Scientist: How does this antibody Fv sit on its target, a bacterial ArsR family transcriptional regulator?

Target: MPSTTSQSERLARAFKALSNPNRLRIYQQIKQARVSEMTDSGCKLVDFINSLKVGAPTVSHHIKELVNAGLIRVEKEGKFVTCHLEEDMQWELRAFLDE

Starting design: VH: QVQLVQSGAEVKKPGASVKVSCKAFGYTLTHHPLHWVRQAPGQGLEWVGWILTSTGLTNYAQKFQGRVTMTRDTSISTAYMELSRLRSDDTAVYYCARVRADIASFDIWGQGTMVTVSS VL: DIQMTQSPSSVSASVGDRVTIACRASESISNYLNWYQQRPGKAPQLLIYAASTLHSGVPSRFSGSGSGTDFTLTINSLQPEDFATYYCQQLNPLSSTFGGGTKLEIK

Predicted starting complex, target first:
Amino acid sequence: MPSTTSQSERLARAFKALSNPNRLRIYQQIKQARVSEMTDSGCKLVDFINSLKVGAPTVSHHIKELVNAGLIRVEKEGKFVTCHLEEDMQWELRAFLDE
Amino acid sequence: QVQLVQSGAEVKKPGASVKVSCKAFGYTLTHHPLHWVRQAPGQGLEWVGWILTSTGLTNYAQKFQGRVTMTRDTSISTAYMELSRLRSDDTAVYYCARVRADIASFDIWGQGTMVTVSS
Amino acid sequence: DIQMTQSPSSVSASVGDRVTIACRASESISNYLNWYQQRPGKAPQLLIYAASTLHSGVPSRFSGSGSGTDFTLTINSLQPEDFATYYCQQLNPLSSTFGGGTKLEIK
């Protein structure tokens, strides 16, 4: 029910999740990788995120935080996890900042 | 494959309400915001507003504030636009359109629903 | 509100012609400008986004240019299927406005 989570709560969760520099960097990488995936020569988000000098458990934790904040969603494809932006949240953030 | 299918044409009297449906096929409704646009006969396109299909949050063009309500039912992949207190100048084809937030454009449009308001 | 002024309102042209359509925004919209094609009796279809990027499947005879307030759609070597109405659009999350449209008719 959207009435149980106000816009202020959704926005606050999103900004809180992005206030960590590593989560912000991961979010930006997911944005860039989506564009690369459109060319069919893209890199896997997991490989690129791992190159950010953090371990896999730390990346997994950050991904979970971004998911819980409604900023990204994950999709399993066999053994791999693909991350996508939540476009509704992206649109809501843009609307808020453009006010 | 990916498409938006709208409800059929409606004929209404002034003062009535109309509710147009827009069902998503081939993609998950909650993955993209949905916009509504109308076009009066022989006229251009006019933006009505948007709904965030995951949360139900809406934003309406000022012209329609107080008369338009956008909703969705994610269980049947369907969005709705209801326009109340209809006037003859609300006669138009009403379109739903999917936005891709990354390119800020409407990449998929419904086929349109003609709403005729006449006494 | 951002006003979008589109010109001309109509143009008559022949197959093979080059046609240019202008769109002006009342204030800077950077490159957040889309172009749509609408054939009679059909819903609009996306042609160009971000002022100059062709949407998937759009023929290369279409091109877009401009930024800020002044934008142009160009159709090189007009084909029979290009006779339609063209709309520019600014789209930002707070509001969206369309140009008045340009009807491209066969001469």

Colleague: The structures and binding changes all come from computation, not measurement. Numbering is sequential along each chain; binder residues carry VH or VL, and the rest are the target's. Target W91, on a helix, is surrounded by VH P33, VH H35, VH W50, VH L52, VH V99, VL L91 and VL P93. The VH loops also hydrogen-bond to R73, E87 and D88, and VH D102 forms a salt bridge with R34.

Scientist: Does the VL P93Y mutant outperform the starting design?

Colleague: No, predicted binding is about the same. The proline rests against W91, R94 and A95. Tyrosine keeps those contacts and adds hydrogen bonds to W91, R94 and D98, without evident benefit. The starting design remains the current lead.

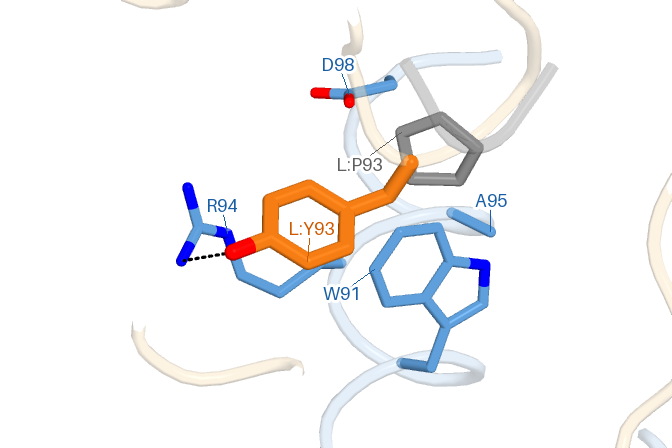
VL P93Y beside target W91, R94, A95 and D98, with the old side chain gray, the new one orange and target residues blue. Dashes in these pictures mark polar contacts in a single prediction; a bond that most other predictions lack is treated as absent in the text.

Scientist: Should VH P33K be avoided?

Colleague: Yes, predicted binding drops sharply. This CDR-H1 proline fits against E87, D88 and W91, and the mutant has no reliable docked position. Despite the nearby acids, a long, flexible lysine probably fits poorly.

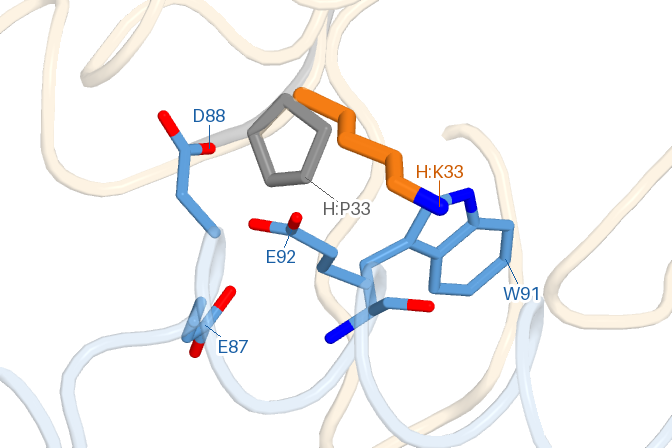
VH P33K laid onto the earlier pose, near target E87, D88, W91 and E92.

Scientist: After VH L52H, does the antibody bind more or less avidly?

Colleague: Far less avidly, the model suggests. Leucine lies against D88, W91 and E92. With histidine the binding arrangement is uncertain, perhaps because a polar ring cannot reproduce that hydrophobic fit.

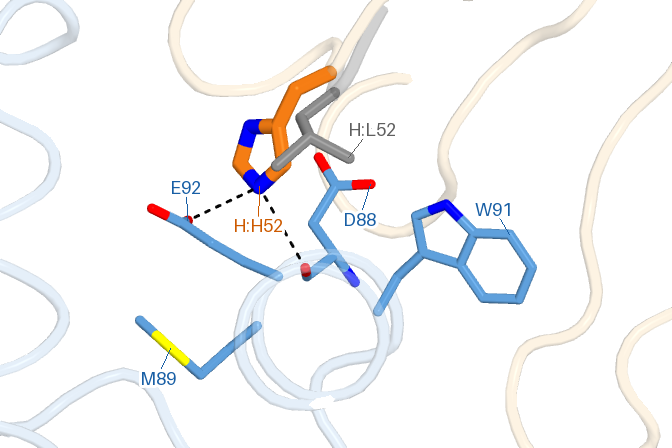
VH L52H near target D88, W91 and E92.

Scientist: Does VH H31K outperform the current lead?

Colleague: No, it is predicted to underperform. Histidine hydrogen-bonds to R73, on a strand. Lysine gains a salt bridge with E75, but loses that bond and brings positive charge beside R73, which may outweigh the gain.

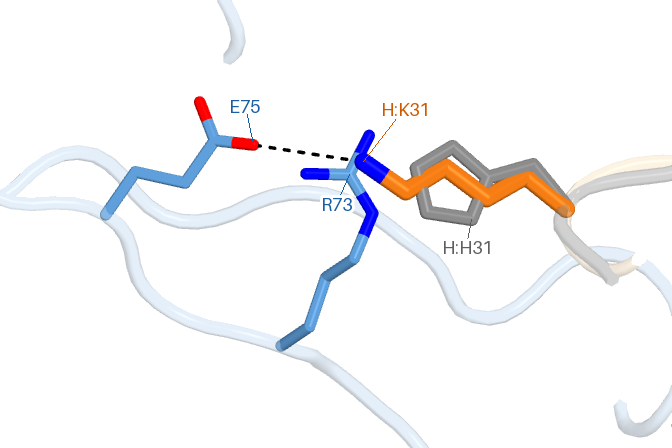
VH H31K beside target R73 and E75.

Scientist: Should VH A101V with VL T53R be avoided?

Colleague: No, the pair boosts predicted binding and becomes the current lead. In CDR-H3, valine keeps alanine's backbone hydrogen bond to E87 and its contacts with E87, Q90 and W91, possibly filling the space better. In CDR-L2, arginine grazes E37, where threonine has no lasting contact. Neither replacement can be credited alone.

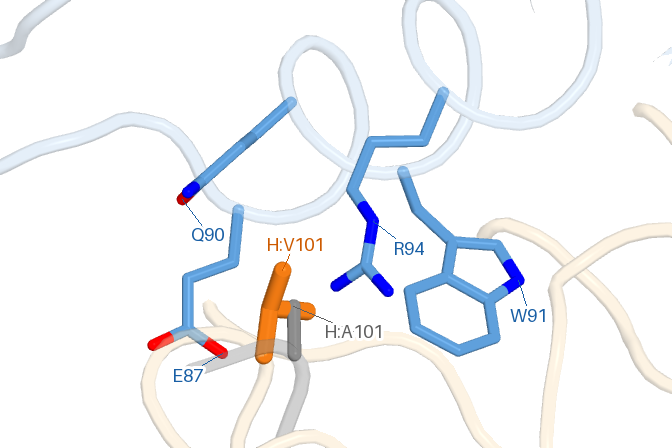
VH A101V among target E87, Q90, W91 and R94.

Scientist: With VH H31Y and VH H35A, is binding more or less avid?

Colleague: Less avid, by prediction. Tyrosine trades the hydrogen bond to R73 for one to E75, while alanine gives up histidine's contact with W91. VH P33 also loses its packing against E87 and D88. Either replacement could be responsible.

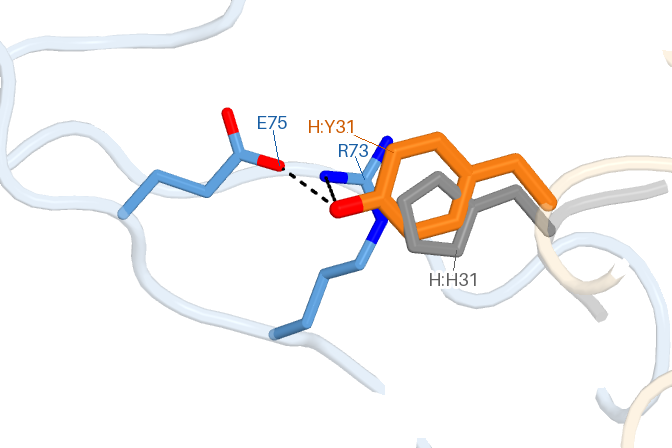
VH H31Y beside target R73 and E75.

Scientist: Does VH P33Y with VH D102K beat the current lead?

Colleague: No, modelled binding is far weaker, with no dependable placement. Tyrosine may crowd the proline's spot by W91, and lysine turns a charge that complements R34 into one that could repel it. Their effects cannot be separated.

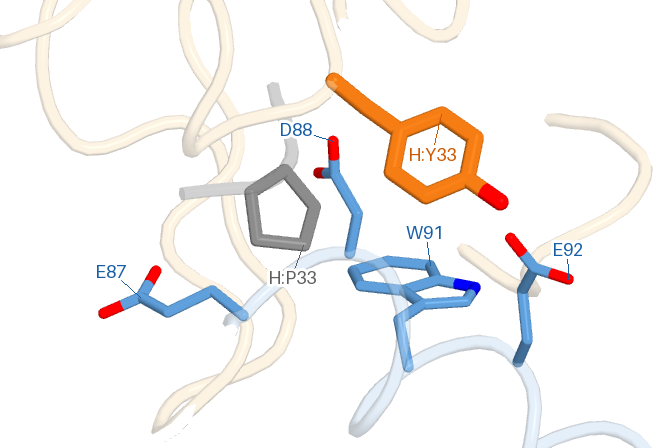
VH P33Y near target E87, D88, W91 and E92.

Scientist: Is VH L52R with VH T53Y a combination to avoid?

Colleague: Yes, expected binding falls steeply, and the complex is poorly defined. In the current lead's CDR-H2, leucine touches W91 and threonine's backbone bonds to D88. Two larger side chains might disrupt that close approach.

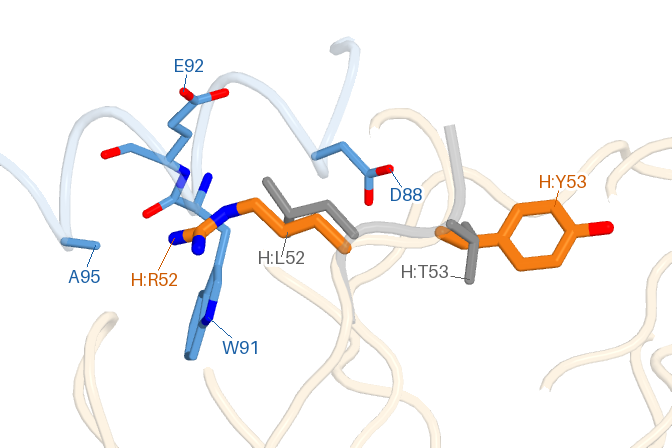
VH L52R and VH T53Y laid onto the earlier pose, near target D88, W91 and E92.

Scientist: Does VH L57K make binding more or less avid?

Colleague: Less avid in the model. Leucine packs against E92, whereas lysine only brushes Q7, R10 and E92, forming no salt bridge. New contacts elsewhere, with D40 and E37, apparently fail to compensate.

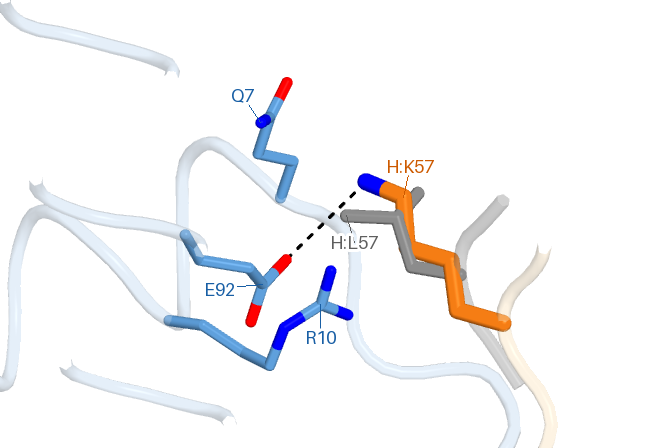
VH L57K near target Q7, R10 and E92.

Scientist: Does the VH W50F mutant outperform the current lead?

Colleague: No, it is predicted to underperform badly. The CDR-H2 tryptophan presses against target W91, and phenylalanine yields no trustworthy pose. An aromatic ring alone seems insufficient; the larger indole may be needed.

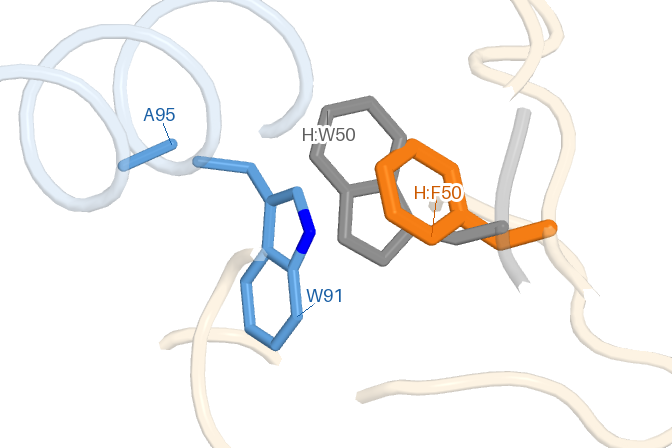
VH W50F beside target W91 and A95.

Scientist: Should we avoid VH L57E with VH V101Y?

Colleague: Yes, computed binding drops greatly, leaving the docking unresolved. Glutamate could repel E92, which leucine contacts, and tyrosine could overfill valine's space by E87, Q90 and W91. Either or both may matter.

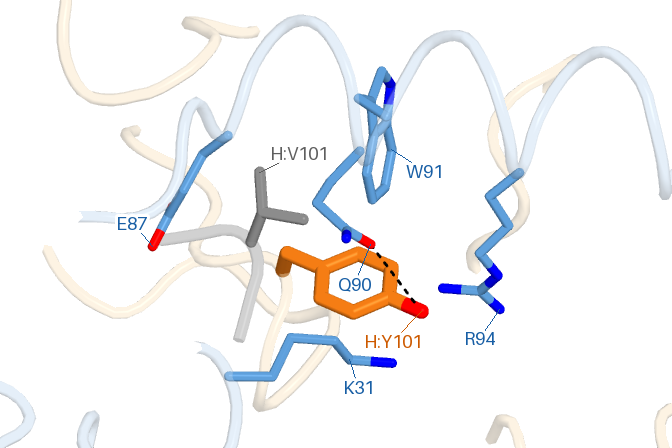
VH V101Y among target K31, E87, Q90, W91 and R94.

Scientist: After VH P33N and VL L94R, is the target held more or less avidly?

Colleague: Much less avidly, according to the prediction, which settles on no clear arrangement. Polar side chains replace the proline against W91 and the leucine against D98 and E99. Losing the proline is a plausible cause, given VH P33K, but this pair does not isolate it.

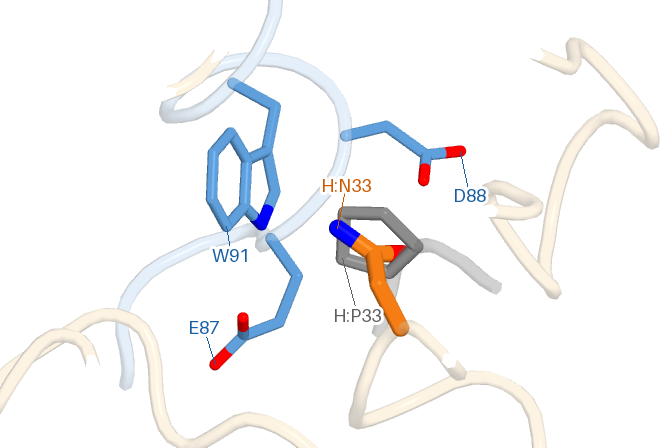
VH P33N near target E87, D88 and W91.

Scientist: Does VH T55S with VH A104D outperform the current lead?

Colleague: Yes, it is predicted to bind better, and both replacements carry forward. Alanine hardly reaches R94, while aspartate forms a salt bridge with it. Serine, like threonine, skims R10 and D88, and it also brushes P2 and S3. The salt bridge is an attractive explanation, though serine may contribute.

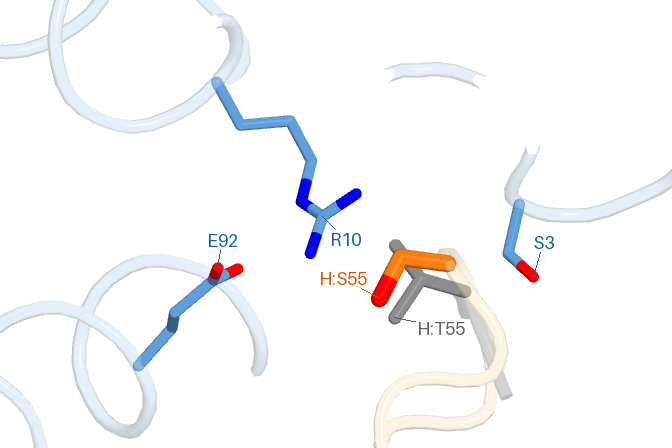
VH T55S near target S3, R10 and E92.

Scientist: Should VH D102G be avoided?

Colleague: No, it boosts modelled binding and joins the current lead. By this stage the aspartate touches R34 without its original salt bridge, and still sits near the acidic E87. Glycine only grazes R34 and V35, but removes that repulsion and may let CDR-H3 settle differently. VH V101 loses contact with Q90 and gains a backbone hydrogen bond to R34, while VH I103 and VL Y49 now meet S36.

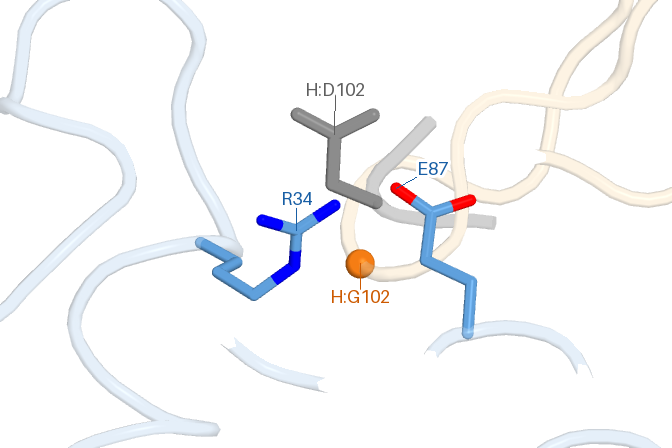
VH D102G near target R34 and E87.

Scientist: With VH T53L and VH G102I, is binding more or less avid?

Colleague: Less avid, the calculation suggests. Leucine retains the backbone bond to D88, isoleucine leans on R34, and contacts appear elsewhere with R10, D40 and Q90. However, VH V101 loses its bond to R34, VH I103 leaves S36, and VH H32 stops packing against E87. Isoleucine may undo the loop shape glycine allows, although leucine could share the blame.

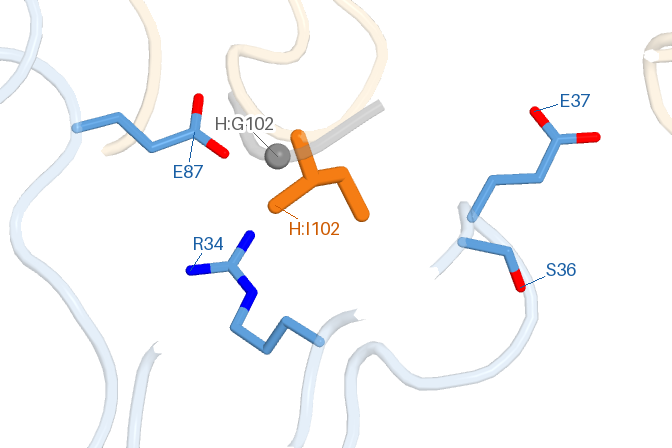
VH G102I near target R34, S36, E37 and E87.

Scientist: Does VL H55Q bind better than the current lead?

Colleague: No, it is expected to bind worse. Histidine both rests against E37 and hydrogen-bonds to it, while glutamine merely brushes M38. VH I103 loses S36 and E37, and VL Y49 loses S36, suggesting that histidine helps hold this target loop against both chains.

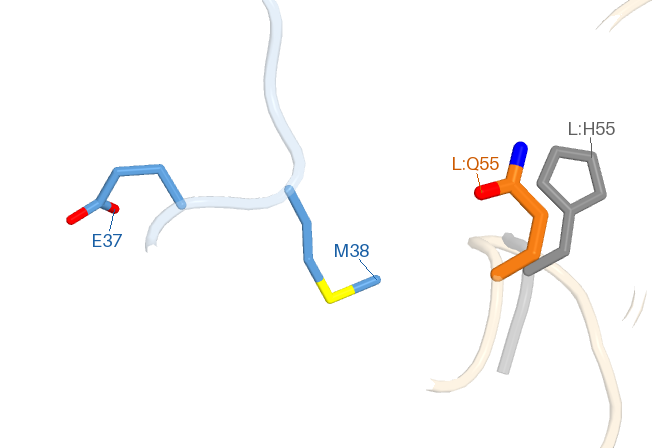
VL H55Q beside target E37 and M38.

Scientist: Should VH R100L be avoided?

Colleague: Yes, predicted binding drops. Arginine sits near the like-charged R34; leucine removes that pairing and meets T39 and D40. VH H32 also gains D40, and VH V101 regains Q90. Yet the same S36 and E37 contacts of VH I103 and VL Y49 disappear as with VL H55Q, which may cost more.

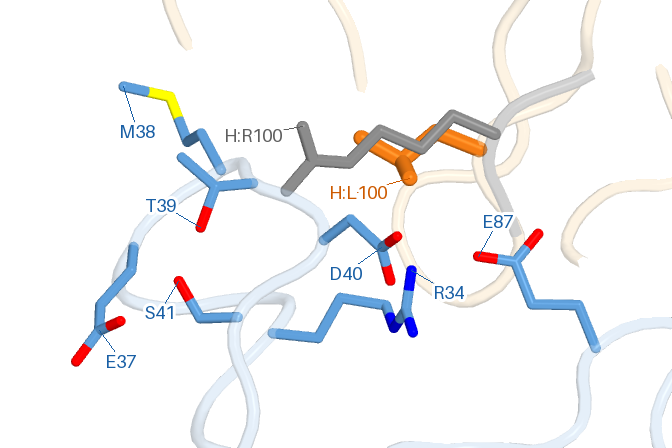
VH R100L near target R34, E37, T39 and D40.

Scientist: Which design comes out best overall?

Colleague: The one carrying VH T55S, VH A101V, VH D102G, VH A104D and VL T53R. Its predicted binding is far better than the starting design's, and its interface is modelled with confidence.

Final design: VH: QVQLVQSGAEVKKPGASVKVSCKAFGYTLTHHPLHWVRQAPGQGLEWVGWILTSSGLTNYAQKFQGRVTMTRDTSISTAYMELSRLRSDDTAVYYCARVRVGIDSFDIWGQGTMVTVSS VL: DIQMTQSPSSVSASVGDRVTIACRASESISNYLNWYQQRPGKAPQLLIYAASRLHSGVPSRFSGSGSGTDFTLTINSLQPEDFATYYCQQLNPLSSTFGGGTKLEIK

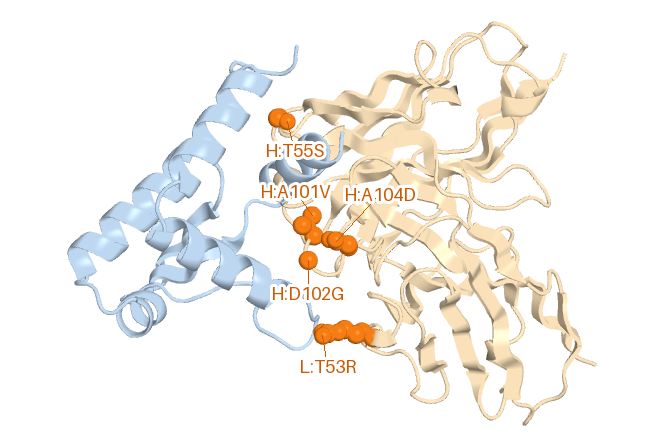
The final complex, with the target pale blue, the binder pale orange and side chains that differ from the start as orange spheres.

Scientist: What does this target want from a binder?

Colleague: The predictions favor a snug hydrophobic enclosure for W91, with proline at VH 33, tryptophan at VH 50, leucine at VH 52 and a compact residue such as valine at VH 101. Around it, they favor VH H31 bonding to R73, VH L57 against E92, and hydrogen bonds from the VH loops to E87 and D88.

They also favor holding the target's R34 to E37 stretch, with histidine at VL 55, packing from VH I103 and VL Y49, and glycine at VH 102. Aspartate at VH 104 appears to suit R94, though its support, like that for VH S55, VH V101 and VL R53, comes from paired replacements.

They argue against bulky or polar replacements around W91, shrinking VH W50, adding lysine merely because an acid is nearby, and relieving a charge clash at the expense of contacts with S36 and E37.